Sequence changes in a nanobody modelled against a Phytomonas nicotinamidase

The target was a nicotinamidase from an unclassified Phytomonas, possibly a single domain of the protein.

Target sequence: METINPKTDALLVVDVQNDFALPTGALYVPHSEALIPKINQLLSQHTFRICVGTQDWHPNNHSSFKTYGGPWPVHCIRGTHGAALHADLNEAYLQAIIRKGTLAELESYSAFFDTNGGATGLEGLLCSLGVRRVVVCGIALDYCVFETVKSAVSCGFEVLVLEDLCQALSDESGGKAMEEMRAAGVKVLLSSELCSPKKDDKGQFNV

Starting nanobody, numbered sequentially like the target: QVQLQESGGGLVQPGGSLRLSCAASGTTFSESDMGWYRQAPGKERELVASIFPTGYTLYAESVEGRFTISRDNVKNTLYLQMNSLKPEDTAMYYCRDFNTNSWGQGTQVTVSS

This is the structural model for those sequences.
């Protein structure tokens, strides 16, 4: 059991966007839509210092697209339905949104940094709020979640990953991602292994 | 500096096989997304296959089932196994490190009856 510290723990909800989570999405990750009710339940059951959503937010000429020589179909074009957070994700719980991959020449699988080391601002946001530990869920376990987790470790955060609230593109690369995260000191847990601290007589969390 | 050196190209008959290698130096290879591109005469350079640090691979439709990308993070080497080669696979093949946007010099593959 891991007790959530509402003063120092943040939740990162990675890339729960229409292009990844709808069967009609341009880069649909099979079974990822089933995460959304579970993520909503997590959000309602625990108090974090901050809950942050992330979005791929590409210009229409992004270098990652096949039409511009990259490996991916066109997806998550900024301001379009495909880039929007899935409508069933309860955004009322998200205090901040970090948009990434916004420059045509640079990919940013990590929510913290682009491939050139340029910061998204997420590290600064979390540090300014006194965050010491991040809890990570979302899409895809073997891509954006993986790179976000690696960046979080390199920034000095303690990291928890909720394996039942992540979806991989494949079982093999998902398994390798999990092995590498554990080797880096990341705790891999089920969401059912989280608990909230008790409140004192004034209704404040006892942490 | 990042250096990428391809090898293993050559002349082969239709239906044959080749294995390309790309030796990498001056980079953190195990952390990089890597890919193979090809360029036929008079055509634009196109992505053939890519492989991510987690081992996830993507293939162009024209080569899926015939080509296999792989990597050896101990030897810092990227591979492309090309089976059931066709004349339309004739091209200069390039290795790319996506993280540094570095390219190799290329190796020629010619498939001719």
């Amino acid at each position: 059991m891991e007790t959530i510290n509402p003063k120092t723990d943040a939740l990162l909800v990675v890339d729960v966007q229409n292009d990844f989570a709808l069967p009609t999405g341009a880069l649909y990750v099979p079974h990822s839509e089933a995460l959304i009710p579970k993520i909503n339940q997590l959000l309602s059951q625990h108090t974090f210092r901050i809950c942050v959503g992330t979005q791929d937010w590409h210009p229409n000429n992004h270098s990652s697209f096949k039409t511009y020589g990259g490996p991916w179909p066109v997806h998550c074009i900024r301001g379009t339905h495909g880039a929007a957070l899935h409508a069933d994700l309860n955004e009322a719980y998200l205090q901040a949104i970090i948009r990434k991959g916004t420059l045509a020449e640079l990919e940013s699988y990590s929510a913290f940094f682009d491939t050139n080391g340029g910061a998204t601002g997420l590290e600064g946001l979390l540090c300014s709020l006194g965050v010491r530990r991040v809890v990570v869920c979302g899409i895809a376990l073997d891509y954006c979640v993986f790179e976000t987790v690696k960046s979080a470790v390199s920034c000095g955060f303690e990291v928890l990953v909720l394996e039942d609230l992540c979806q991989a593109l494949s079982d093999e690369s998902g398994g390798k991602a999990m092995e590498e995260m554990r080797a880096a000191g990341v705790k891999v847990l089920l969401s059912s292994e989280l608990c909230s601290p008790k409140k004192d007589d004034k209704g404040q969390f006892n942490v | 500096q990042v250096q990428l050196q391809e090898s293993g190209g050559g002349l082969v008959q239709p239906g044959g096989s080749l294995r390309l290698s790309c030796a990498a130096s001056g980079t953190t290879f195990s952390e990089s997304d890597m890919g193979w591109y090809r360029q036929a005469p008079g055509k634009e350079r196109e992505l053939v296959a890519s492989i991510f640090p987690t081992g996830y691979t993507l293939y162009a439709e024209s080569v899926e089932g015939r080509f296999t990308i792989s990597r050896d993070n101990v030897k810092n080497t990227l591979y492309l196994q090309m089976n059931s080669l066709k004349p339309e696979d004739t091209a200069m093949y390039y290795c790319r490190d996506f993280n540094t946007n570095s390219w190799g010099q290329g190796t020629q593959v010619t498939v001719s009856s």

All structures and outcomes were computed rather than measured, with the effect of each change inferred from a predicted complex.

The first design changed the binder's Ser30 to Arg and Thr54 to Pro, and was predicted to perform far worse than the starting sequence, which served as the template. Ser30, in CDR1, had made no consistent contact. Thr54, in CDR2, had hydrogen-bonded to the backbone of target Asp142 and rested against Phe146, Ser173 and Ala177. The variant could not be placed reliably on the target. Proline lacks a hydroxyl and constrains the backbone, which may have disturbed this site, but Arg30 could also have contributed.

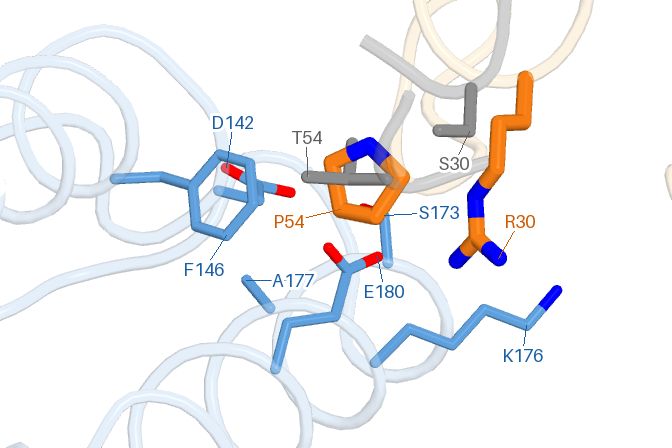
Thr54 to Pro and Ser30 to Arg near target Asp142, Phe146, Ser173 and Ala177, with old side chains in gray, new ones in orange and target residues in blue. Throughout, dashed lines are the polar contacts of just the one model drawn; the text counts only contacts that most of the models share.

Changing Tyr56 to Asp in CDR2 greatly weakened predicted binding. The tyrosine had lain against target Tyr143, Leu169 and Ser170, and without it no dependable complex emerged. A short, charged side chain was probably a poor substitute for a ring on this largely nonpolar patch.

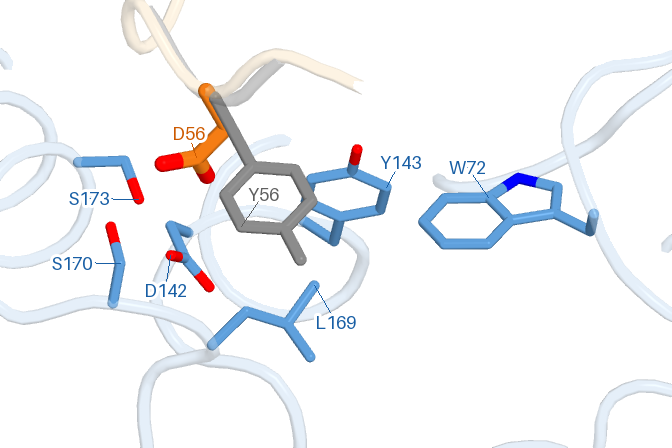
Tyr56 to Asp, overlaid on the template's pose, with target Tyr143, Leu169 and Ser170.

For Asp33 to Tyr in CDR1, the computed verdict was a large decline in binding. The aspartate had only grazed target Tyr109, yet its replacement left the binder's position uncertain. That faint contact did not explain so large an effect, although a bulky ring may have lacked room.

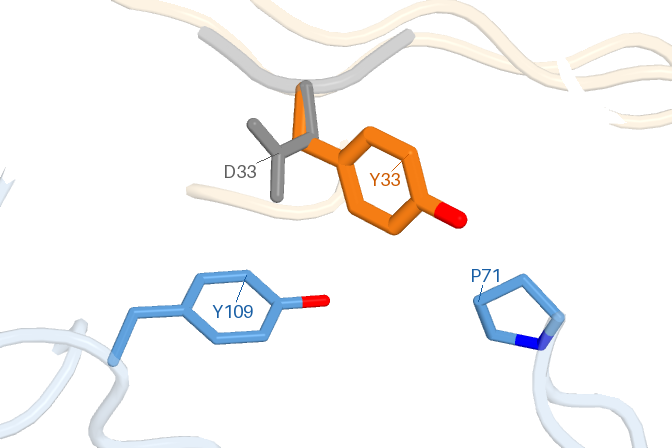
Asp33 to Tyr, overlaid on the template's pose, with target Pro71 and Tyr109.

With Phe52 changed to Tyr and Pro53 to Val, both in CDR2, modelled binding was much worse. Phe52 had sat against target Tyr109 and Tyr143, while Pro53 had only brushed Glu147, Lys176 and Glu180. No reliable arrangement was found for the variant. The added hydroxyl may have been hard to bury, or the loop may have needed proline to hold its shape.

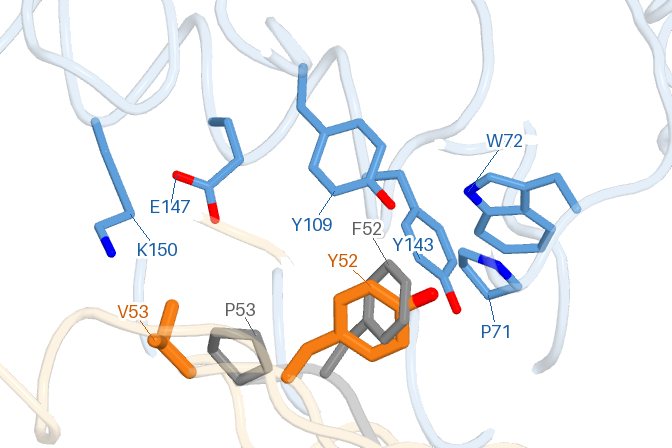
Phe52 to Tyr and Pro53 to Val, with target Tyr109, Tyr143 and Glu147.

The next design changed Asp33 to Met, and predicted binding worsened sharply. The light contact with target Tyr109 again gave way to an uncertain placement. Since both a flexible side chain and a ring had fared poorly, the position may have preferred a small or acidic residue. The starting sequence remained the template.

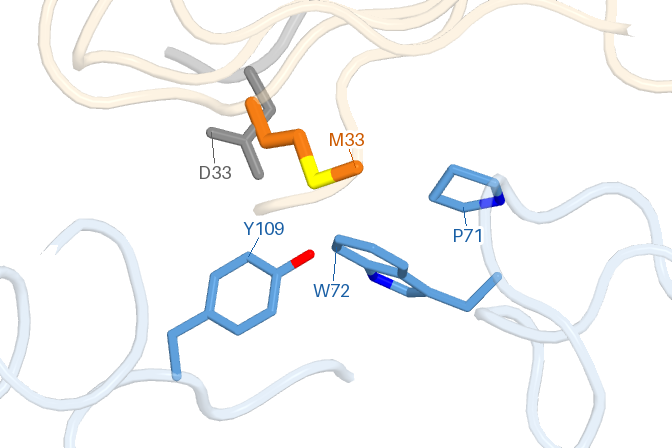
Asp33 to Met, with target Pro71, Trp72 and Tyr109.

Against the target, the design combining Thr54 to Leu and Phe98 to Leu was predicted to perform better than the template. Leu54 gave up the hydrogen bond to target Asp142 but kept threonine's other contacts and reached Lys176. Leu98, in CDR3, lay against target Pro71 as phenylalanine had. Elsewhere, the binder's Arg96 gained a hydrogen bond to the backbone of target Gly69, Tyr56 met Trp72, and Phe52 traded Tyr109 for Pro71. The interface thus appeared to have resettled, although neither change could be credited alone. Both were carried into the new template.

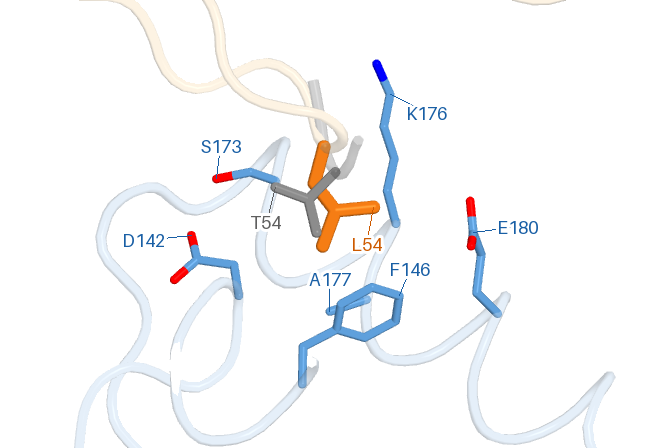
Thr54 to Leu, with target Asp142, Phe146, Ser173, Lys176 and Ala177.

Changing Ser50 to Val in CDR2 and Arg96 to Leu in CDR3 greatly weakened modelled binding. Valine made fuller contact with target Pro71 than serine had, but Leu96 lost the hydrogen bond to the Gly69 backbone and found no lasting partner. A nonpolar side chain cannot replace arginine as a donor, which was a plausible cause, though crowding by Val50 could not be excluded.

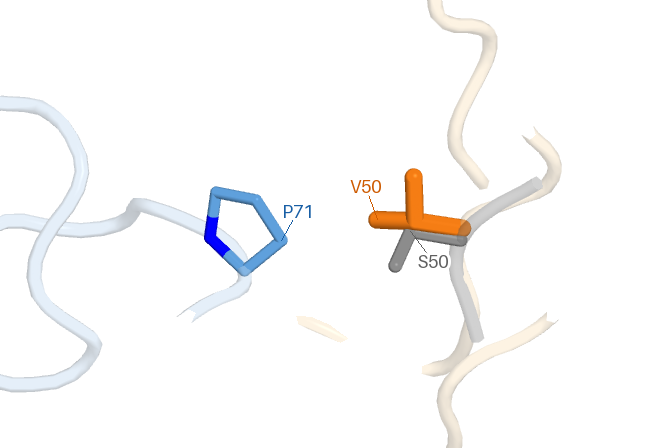
Ser50 to Val, with target Pro71.

For Leu58 to Ile in CDR2, the computed verdict was that binding held about steady. Both residues rested on target Pro71 and Trp72, suggesting that these rings accepted either branching pattern in an aliphatic side chain of this size. The template kept Leu58.

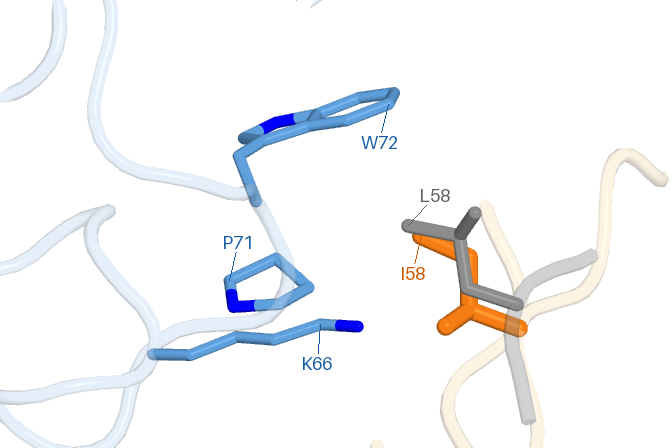
Leu58 to Ile, with target Lys66, Pro71 and Trp72.

With Leu58 changed to Phe, predicted binding was much worse. Phenylalanine touched the same target residues, Pro71 and Trp72, so the contacts did not account for the loss. Given the tolerance for isoleucine, the larger, rigid ring may simply have fitted less well.

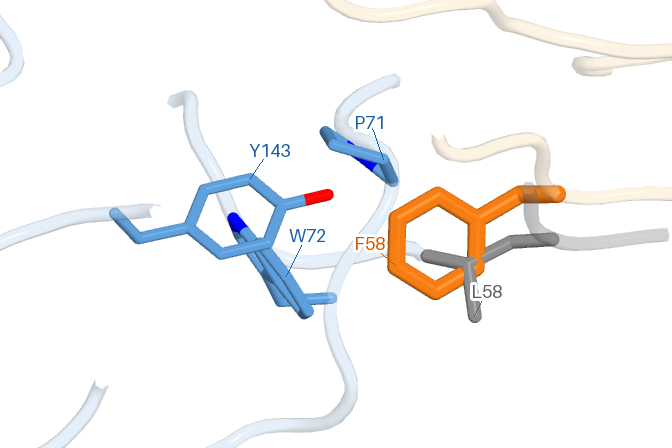
Leu58 to Phe, with target Pro71, Trp72 and Tyr143.

The next design changed Phe52 to Ile, and modelled binding improved. In the template, phenylalanine had contacted target Pro71, Trp72 and Tyr143, whereas isoleucine retained only Tyr143. The binder's Asp33 also came to lie against Tyr143. In this background, the smaller side chain may have let its neighbor approach the target more closely. Ile52 joined Leu54 and Leu98 in the template.

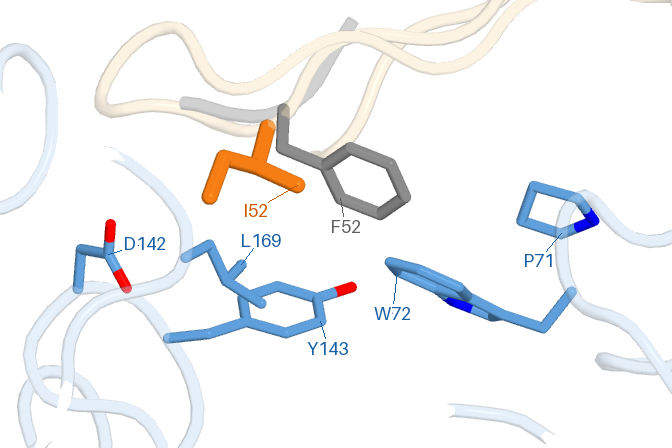
Phe52 to Ile, with target Pro71, Trp72 and Tyr143.

The design combining Leu54 to Phe and Tyr56 to Asn was predicted to perform far worse than the template. Leu54 had nestled among target Asp142, Phe146, Lys176, Ala177 and Glu180, and Tyr56 had covered Trp72, Leu169 and Ser170. The variant had no well-defined position on the target. Removing the ring at 56 echoed the earlier aspartate result, but added bulk at 54 might also have interfered.

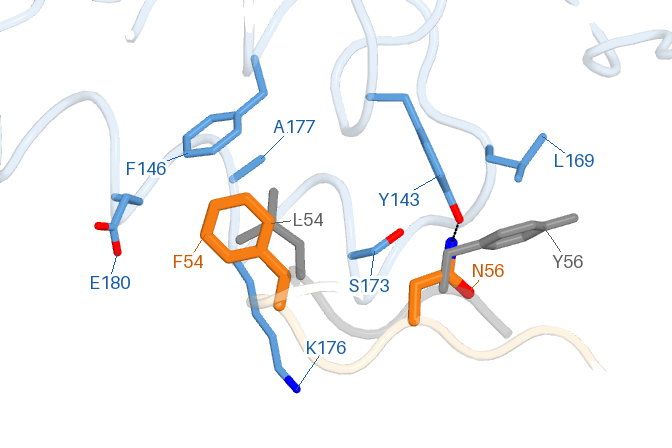
Leu54 to Phe and Tyr56 to Asn, with target Phe146, Leu169, Lys176 and Ala177.

Changing Ile52 to Val, Tyr56 to Pro and Asn99 to Asp together greatly weakened predicted binding. The binder adopted a different orientation. Residue 52 moved from target Tyr143 to Pro73, and residue 56 left Trp72, Leu169 and Ser170 for Ala26 and Val74. Residue 99, in CDR3, left Thr115 and formed a salt bridge with Lys66. These new contacts apparently did not compensate for the original ones, and no single change could be held responsible.

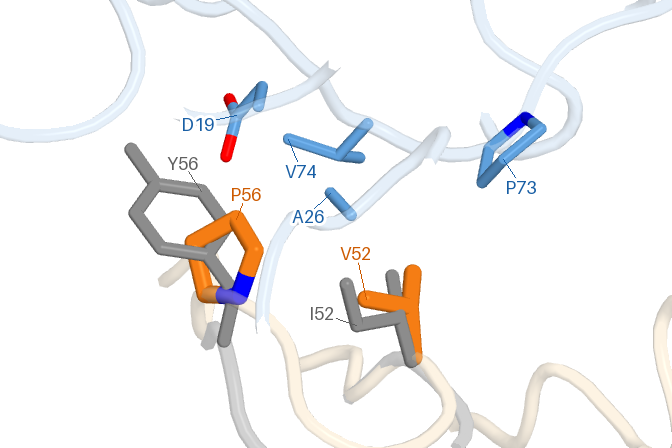
Tyr56 to Pro and Ile52 to Val, with the old binder overlaid on the new pose near target Ala26, Pro73 and Val74.

For Leu54 to Thr, the computed verdict was improved binding. Threonine gave up leucine's contacts with target Lys176 and Glu180, kept Phe146 and Ala177, and regained both Ser173 and the hydrogen bond to the Asp142 backbone. Its hydroxyl and methyl groups probably suited a site offering a polar backbone group beside nonpolar helix surface. This reversion also suggested that Leu98 had driven the earlier joint gain, although residue 52 differed between the two comparisons. The template now carried Ile52, Thr54 and Leu98.

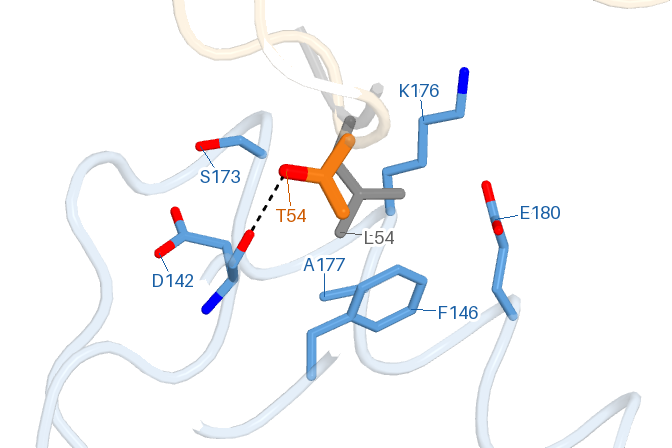
Leu54 to Thr, with target Asp142, Phe146, Ser173 and Ala177.

With Asp33 changed to Glu, Ile52 to Phe and Thr100 to Ser, modelled binding was better. Asp33 had by then been hydrogen-bonded to target Tyr109 and Tyr143, and glutamate kept only the Tyr109 interaction. The restored Phe52 extended beyond Tyr143 to Tyr109, Asp142 and Glu147, while the binder's Tyr56 exchanged Trp72 for Tyr143 and Ser173. Residue 100, in CDR3, had no consistent contact in either form.

The tolerance of the longer glutamate suggested that an acidic group mattered more at 33 than small size. Because isoleucine had earlier been favored over phenylalanine, the preference at 52 may have depended on neighbors such as 33 and 54. The individual contributions were not separated, and all three changes entered the template.

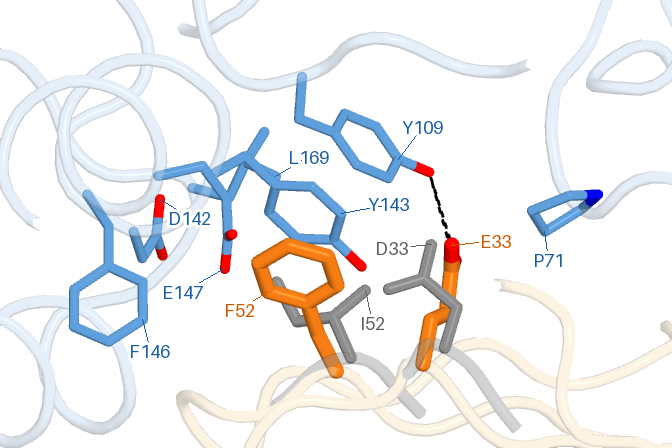
Ile52 to Phe and Asp33 to Glu, with target Tyr109, Asp142, Tyr143 and Glu147.

The next design changed Tyr56 to Asn alone, and predicted binding worsened sharply. Tyrosine had spanned target Tyr143, Leu169, Ser170 and Ser173, and the variant could not be positioned with any certainty. Since neutral asparagine fared poorly as aspartate had, loss of the broad aromatic surface was a likelier explanation than charge.

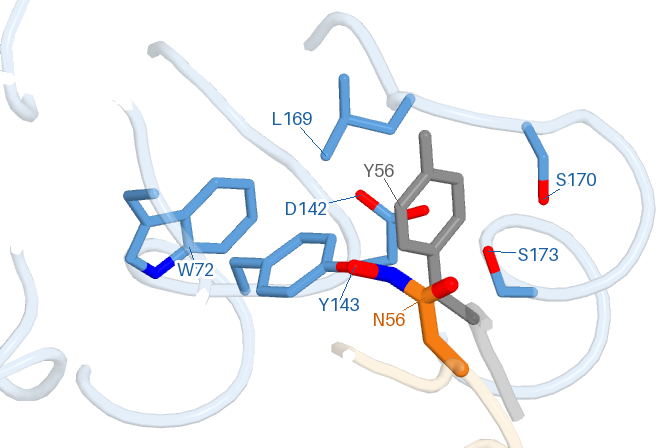
Tyr56 to Asn, with target Tyr143, Leu169, Ser170 and Ser173.

Against the target, the design combining Ser50 to Asp and Leu98 to Tyr was predicted to perform far worse than the template. Ser50 had skimmed target Pro71 and Leu98 had rested on it, but the variant yielded no trustworthy complex. A charge or a large hydroxyl-bearing ring may have been unsuitable beside this nonpolar proline, and the two effects could not be distinguished.

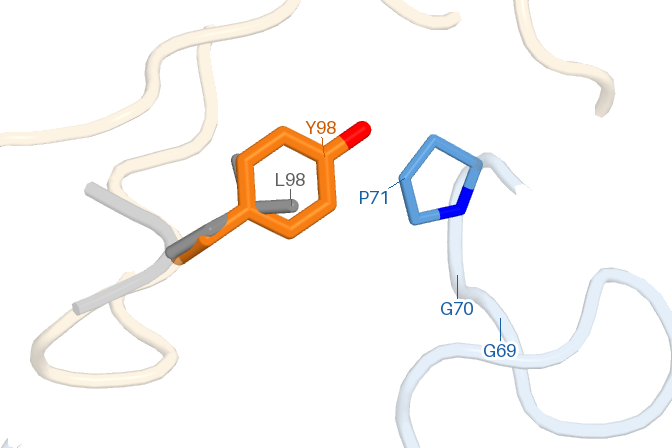
Leu98 to Tyr, with target Gly69, Gly70 and Pro71.

The best design overall was therefore the template formed by Asp33 to Glu, Ile52 to Phe and Thr100 to Ser. With residues 52 and 54 back to their original identities, it differed from the start only by Glu33, Leu98 and Ser100. Its interface was modelled with confidence, and its predicted binding was far better than that of the starting nanobody.

Final sequence: QVQLQESGGGLVQPGGSLRLSCAASGTTFSESEMGWYRQAPGKERELVASIFPTGYTLYAESVEGRFTISRDNVKNTLYLQMNSLKPEDTAMYYCRDLNSNSWGQGTQVTVSS

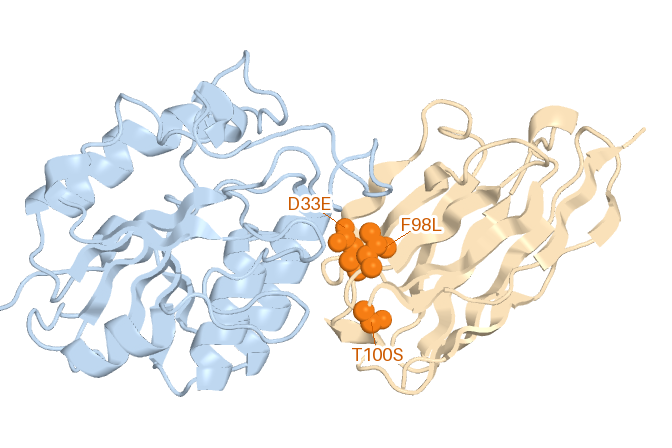
The final complex, with the target in pale blue, the binder in pale orange and side chains that differ from the start as orange spheres.

Taken together, the predictions favored nonpolar side chains around the target's Pro71 and Trp72 loop: Leu or Ile at binder position 58, Leu at 98, and the untested framework residue Leu47. Beside them, the binder's Tyr37 and Arg96 hydrogen-bonded to the Gly69 backbone, and Asn99 lay against Thr115. Along the rest of the site, they favored the Tyr56 ring over target Tyr143 and Leu169, Thr54 bonded to the Asp142 backbone, and an acidic residue at 33 facing Tyr109. Position 52 called for a hydrophobic residue against Tyr143, with Phe or Ile preferred according to context.

The predictions argued most directly against Asp or Asn at 56, Tyr or Met at 33, and Phe at 58. Replacing Ser50, Pro53 or Arg96, or introducing Arg30, Tyr52, Val52, Pro54, Phe54, Pro56, Tyr98 or Asp99, was disfavored only in combination with other changes, so those cautions were less certain.